Interviewer: The target is a response regulatory domain-containing protein from Chitinophagaceae.

Target sequence: MQFSGHSKRLILLAEDDIDDQELLENAFSEIDPTWQLVCIPNGRKFIKYLESIEDKELPVLMILDYNIPELTGVEIVEELNDQSRYLGIPKIIWSTSSSPVFKARSIELGVVDYITKPSDLASFLTIAKYMLSFVKEA

Starting minibinder: GLEEFVEELVRQLRRLSARLRRDYQRFLAEIEREAARDGDEAAAREQKRELAVEYRERVEEMVELIVEELERKEAERRAAQ

A model of the two together, with the target as the first chain:
């Protein structure tokens, strides 16, 4: 299939754990190798990356680890919420904690869901499919 | 074989455990920073208590999943004679 004139299928991931990066990358590739995952291990660098690309290059999904250096996942969302450029992009926070407090804070900021990282590594494919369900396909 | 299966399971356990502990410590640090800003030490203590309970529950879940995998593997070995 030819994608002349179509946007890239970019997913932007804020995650500093190499194993989690690889597990998600493998899961997305298994679902469909046309998904492009870009991993940025630092919250401030995540913001700088977004500032460096054109609107037509913006991701179709952002996945933000709650705990990441420099800016936490919720702090990233807070900064992005100040700019209409990013408001239409679905944002997921994911975390090892299922704390109702952390989840409530994340949902209040407008993320589409707060996902607890699985304890079972076999679940990464299922989680990736769920994450992709928030992407609006044209 | 079984030895290689167990070694891989142990390796996965070590990775998951390290991630869980790292994130727990980061959450504790965030709670402490918020308390320093807000001066609400009672809220911070309650959040830390809830976090510790959750950490224990996540560790227990991880152990339960590993035991289930070991039991499943053993049952498969017995069925194959």
């Amino acid at each position: 299939m030819q994608f002349s004139g179509h946007s890239k299928r970019l997913i932007l991931l804020a995650e500093d754990d190499i194993d989690d990066q690889e597990l998600l990358e493998n899961a997305f590739s298994e679902i469909d190798p046309t998904w492009q995952l870009v991993c940025i291990p630092n919250g401030r660098k995540f913001i700088k990356y977004l500032e460096s690309i054109e609107d037509k290059e913006l991701p179709v999904l952002m996945i933000l680890d709650y705990n990441i250096p420099e800016l936490t996942g919720v702090e990233i969302v807070e900064e992005l919420n100040d700019q209409s450029r990013y408001l239409g992009i679905p944002k997921i926070i994911w975390s090892t904690s299922s704390s109702p407090v952390f989840k409530a804070r994340s949902i209040e900021l407008g993320v589409v869901d707060y996902i607890t990282k699985p304890s079972d590594l076999a679940s990464f494919l299922t989680i990736a499919k769920y994450m992709l369900s928030f992407v609006k396909e044209a | 074989g079984l030895e290689e299966f167990v070694e891989e399971l142990v390796r996965q356990l070590r990775r998951l455990s390290a991630r869980l502990r790292r994130d727990y410590q980061r959450f504790l640090a965030e709670i402490e920073r918020e308390a320093a800003r807000d001066g609400d030490e009672a809220a911070a203590r309650e959040q830390k208590r809830e976090l510790a309970v959750e950490y224990r529950e996540r560790v227990e879940e991880m152990v339960e999943l590993i035991v289930e995998e070991l039991e499943r593997k053993e049952a498969e070995r017995r069925a194959a004679q």

All structures and binding outcomes here are computed predictions, untested by experiment.

The first step is E54D. Does it bind worse than the starting design?

Designer: No, it is predicted to bind better. On the binder's second helix, E54 hydrogen-bonds to target S97 and S98. Aspartate gives up the bond to the S98 side chain but keeps those to S97 and the S98 backbone, and rests against both serines. The shorter acid may fit this loop more snugly. This variant becomes the working design.

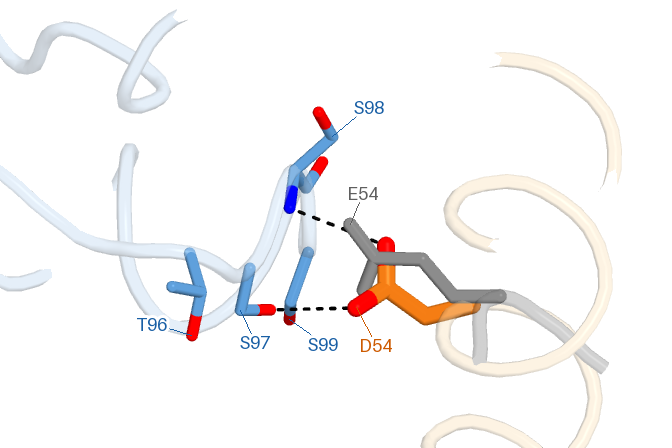
E54D beside target S97 and S98, with the old side chain gray, the new one orange and target residues blue. Dashes in these pictures mark polar contacts in a single prediction; some don't hold up in repeat predictions, and the text doesn't count them.

Interviewer: Does R26T make a better binder than the working design?

Designer: No, a poorer one in the prediction. R26, on the binder's first helix, forms a salt bridge with target D16 and bonds to the backbone of target N67. Threonine still contacts N67, while binder R22 switches from target D17 to D16. That rearrangement apparently fails to compensate, so R26 stays.

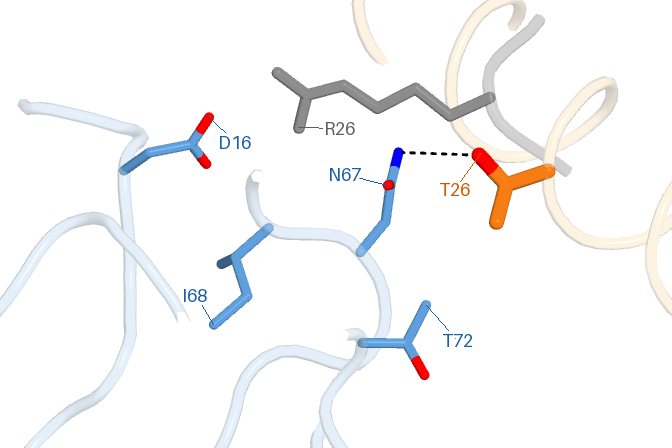
R26T near target D16, N67 and I68.

Interviewer: Is the effect of F27T+R58L on affinity positive, negative or null?

Designer: Strongly negative, as modelled. Binder F27 lies against target Y66, N67, S97 and F102, and binder R58 hydrogen-bonds to target S98. The variant cannot be placed reliably, so its contacts are unknown. Losing either the aromatic packing or the hydrogen bond could matter, and neither substitution is kept.

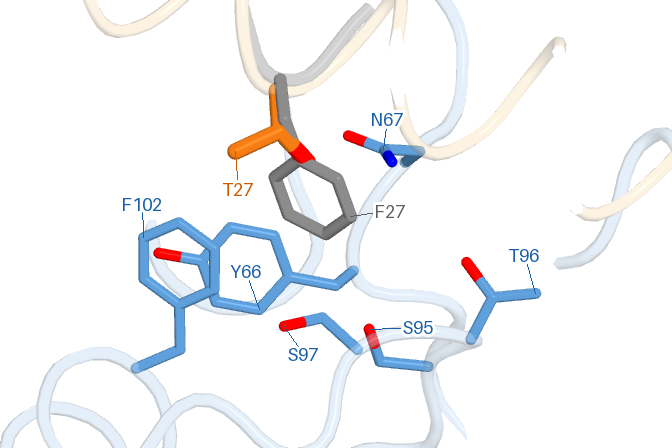
F27T overlaid on the earlier design's pose, near target Y66, N67, S97 and F102.

Interviewer: Is F27K+D54E worse at binding than the working design?

Designer: Yes, far worse by prediction, with no dependable bound arrangement. It undoes the first step and puts a charge where binder F27 meets the target's aromatic patch. Burying lysine there is plausibly costly, though its effect isn't isolated. Both are dropped.

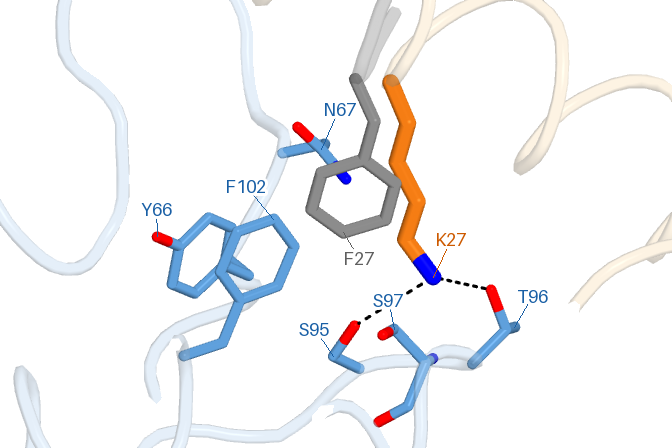
F27K with target Y66, N67, S97 and F102.

Interviewer: Is the Q12R+F27M version a better binder?

Designer: Yes, it is predicted to be, and both carry forward. Binder Q12 only grazes target S119 and L121, whereas arginine settles against L121. Methionine keeps the phenylalanine's partners. Nearby, binder E30 leaves the like-charged target E75 to engage target Y66 and R105. A flexible methionine may permit that shift, but either substitution could be responsible for the gain.

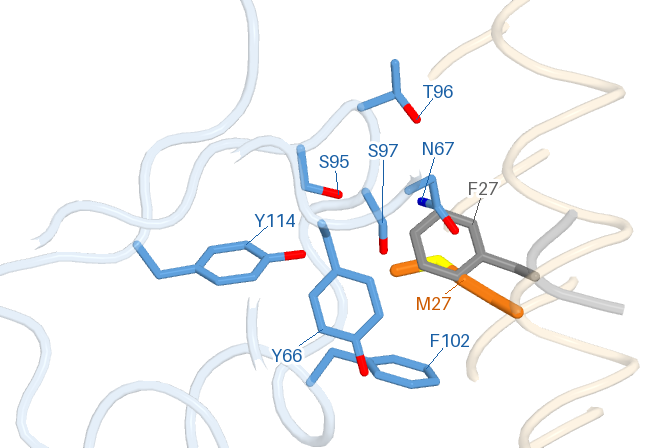
F27M among target Y66, N67, S97 and F102.

Interviewer: What is the effect of R26M on affinity?

Designer: Positive, as computed. By now binder R26 contacts only target N67. Methionine keeps the packing, binder R22 takes over the bond to the N67 backbone, and binder R19 gains a salt bridge with target D17. Removing a charge may let the neighbouring arginines arrange themselves better. M26 joins the working design.

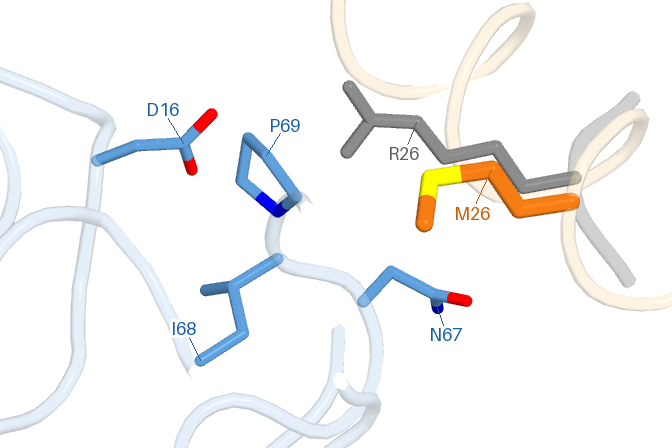
R26M beside target D16, N67 and I68.

Interviewer: Does D23H weaken binding?

Designer: Yes, predicted binding is far worse. Binder D23 touches target N67 and hydrogen-bonds to target T96. Histidine preserves both interactions and adds packing on T96, although binder R22 loses its bond to N67. The contacts hardly explain so large a drop; aspartate's size or charge may matter. D23 stays.

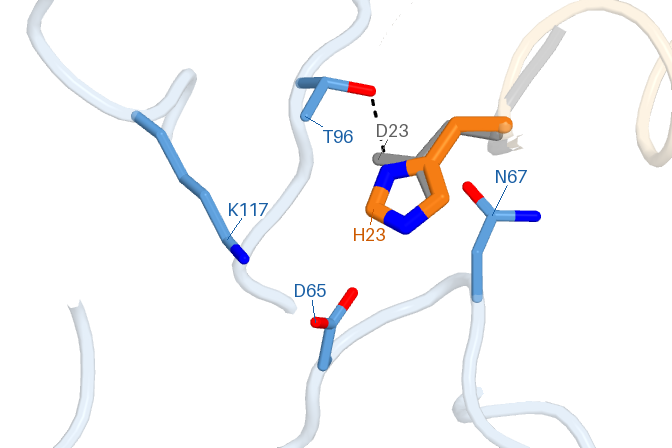
D23H near target N67, T96 and K117.

Interviewer: Does L51Y improve on the working design?

Designer: No, it is modelled as a much poorer binder. L51, on the binder's second helix, only brushes the target. Tyrosine reaches target S97 and F102, but binder M27 loses its contact with S97, binder E30 with F102, and binder R19 its bridge to target D17. The ring probably crowds an occupied patch, and leucine remains.

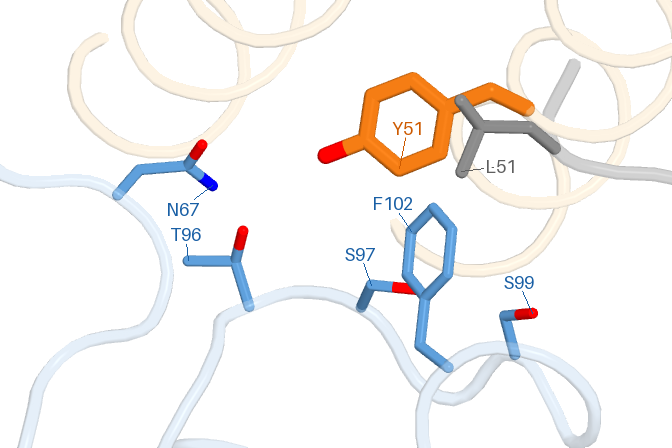
L51Y facing target S97, S99 and F102.

Interviewer: Is M27E positive, negative or neutral for affinity?

Designer: Sharply negative in the prediction. Binder M27 nestles against target Y66, S97 and F102. Glutamate keeps only F102 of these and adds a hydrogen bond to target N67, while binder E34 loses its salt bridge with target R105. The new bond probably cannot repay burying a charge beside aromatic rings. M27 stays.

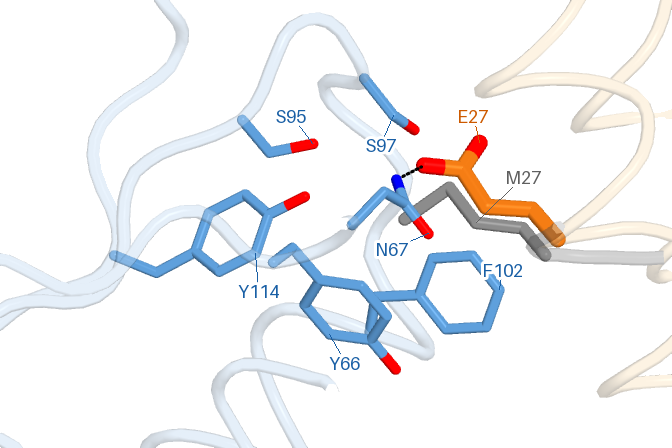
M27E among target Y66, N67, S97 and F102.

Interviewer: Is R19D+M26F worse at binding?

Designer: Yes, it is expected to be far worse, and no trustworthy complex emerges. Binder R19 pairs with target D17 and D20, so aspartate there would likely be repelled. Phenylalanine might also fit badly against target N67. Their effects can't be separated, and both are discarded.

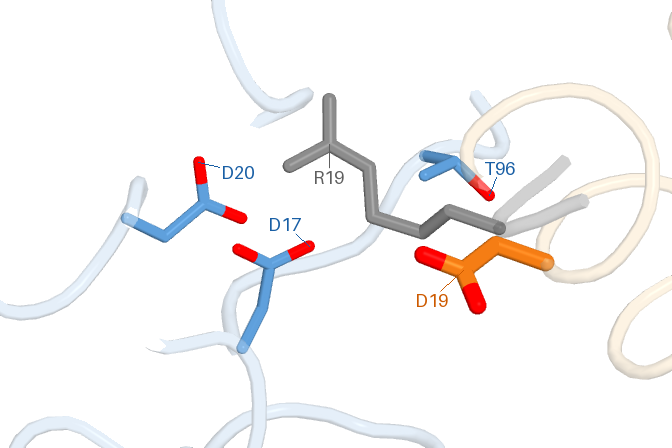
R19D with target D17, D20 and T96.

Interviewer: Does M26K+A36R give a better binder?

Designer: No, a poorer one, as computed. Lysine lies against target N67 as methionine does, but binder R22 loses its backbone bond there. Binder position 36 has no lasting target contact before or after. A positive charge may unsettle R22, although A36R could contribute too. Neither is retained.

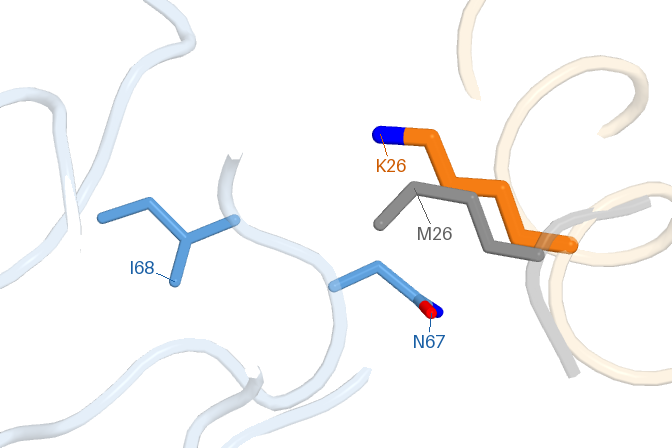
M26K beside target N67 and I68.

Interviewer: Which way does E30R move affinity?

Designer: Steeply down, the prediction says. Binder E30 hydrogen-bonds to target Y66, leans on target F102 and forms a salt bridge with target R105. Arginine trades these for target T72 and E75 and brings its positive charge near R105. Repulsion and lost packing seem to outweigh the new pairings, so E30 stays.

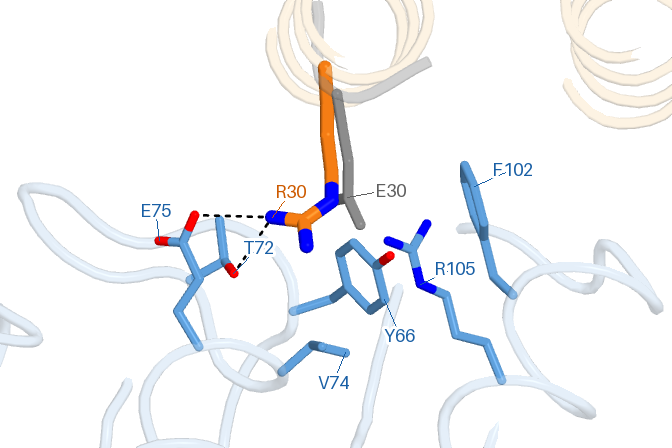
E30R among target Y66, T72, E75 and R105.

Interviewer: Is E50I worse at binding than the working design?

Designer: No, their predicted binding is comparable. On the binder's second helix, E50 hydrogen-bonds to target S99, while isoleucine rests on target P100 instead. It looks like an even exchange, and the working design is unchanged.

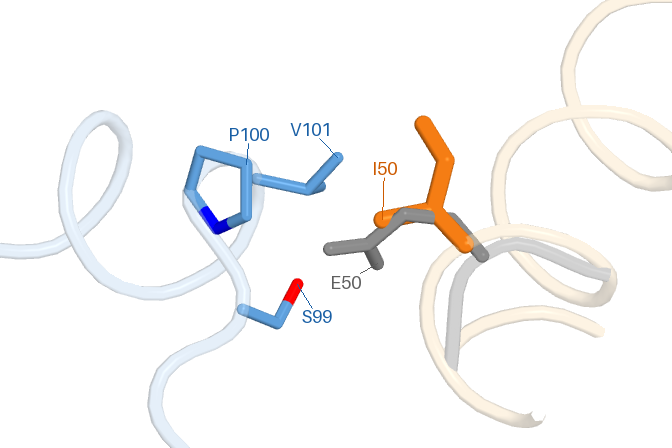
E50I near target S99, P100 and V101.

Interviewer: Is the E30S version a better binder?

Designer: No, it is predicted to be poorer. Serine scarcely reaches target Y66 and loses the contacts with target F102 and R105. The penalty is smaller than with arginine, perhaps because serine adds no repulsion. Glutamate remains.

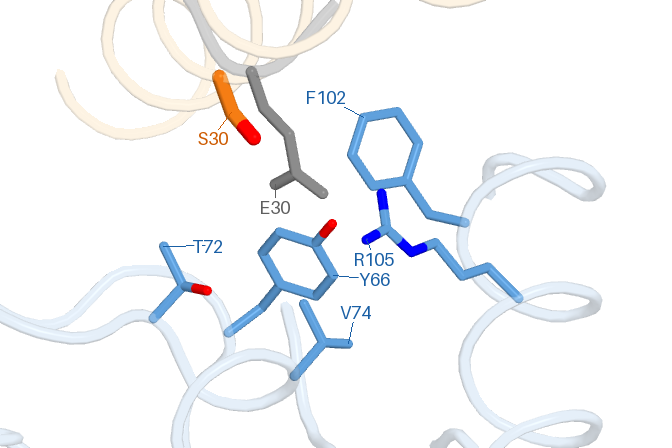
E30S near target Y66, F102 and R105.

Interviewer: Is the effect of R19T+R22Y positive, negative or null?

Designer: Heavily negative for modelled affinity, with no convincing placement on the target. Binder R19 bridges to target D17 and D20, and binder R22 to target D16. Removing both charges presumably leaves that acidic cluster poorly matched, though neither loss is assessed alone. Both arginines stay.

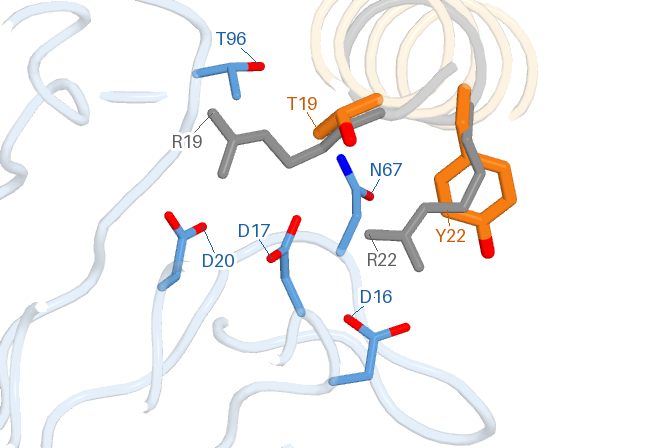
R19T+R22Y with target D16, D17, D20 and N67.

Interviewer: Does M62H+L65A bind worse?

Designer: No, better, according to the prediction. On the binder's second helix, M62 has no stable target contact, whereas histidine meets target S119. Alanine keeps the leucine's contact with that serine. Binder Y55 gains a hydrogen bond to target T96, and binder D54 to the backbone of target S99, though binder R19 loses some packing. The pair may help the helix seat more closely, and both are kept.

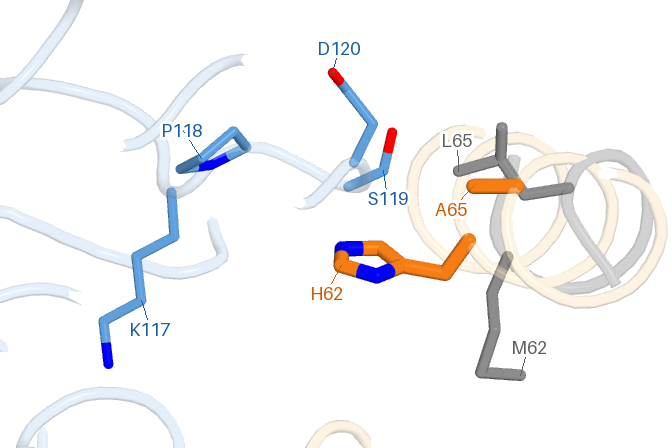
M62H+L65A beside target P118, S119 and D120.

Interviewer: Which design is best overall?

Designer: The one carrying Q12R+R26M+F27M+E54D+M62H+L65A, which is predicted to bind far better than the start, with a confidently modelled interface.

Its sequence: GLEEFVEELVRRLRRLSARLRRDYQMMLAEIEREAARDGDEAAAREQKRELAVDYRERVEEHVEAIVEELERKEAERRAAQ

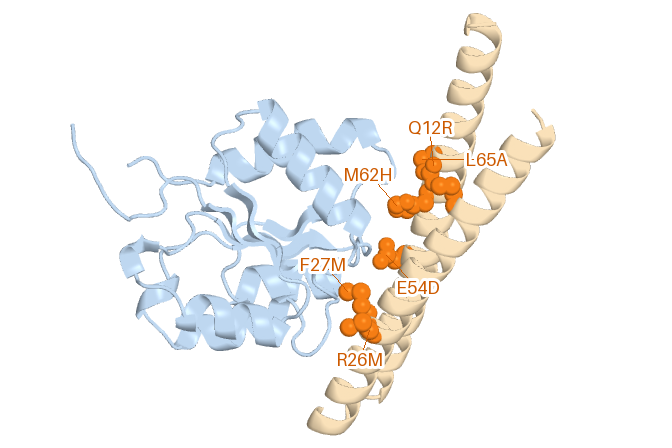
The final complex, with the target pale blue, the binder pale orange and side chains that differ from the start as orange spheres.

Interviewer: What does this target want from a binder?

Designer: On the binder's first helix, the predictions favor complementary charges: R15, R19 and R22 facing the target's acidic D16, D17, D19 and D20, and binder E30 and E34 facing target R105. Between them, they favor aspartate at 23 bonding to target T96, a long uncharged methionine at 26 against target N67, and methionine at 27 against target Y66 and F102.

On the second helix, they favor a short acid at 54, with Y55 and R58, hydrogen-bonding along the target loop from T96 to S99. Binder H62 and A65 are supported only as a pair, and position 50 tolerates isoleucine.

They disfavor a charge at binder position 27, arginine or serine at 30, threonine at 26, histidine at 23 and tyrosine at 51, as well as combinations that strip arginines from opposite the acidic cluster. Added contacts appear to be worth little when they displace ones that already suit the target.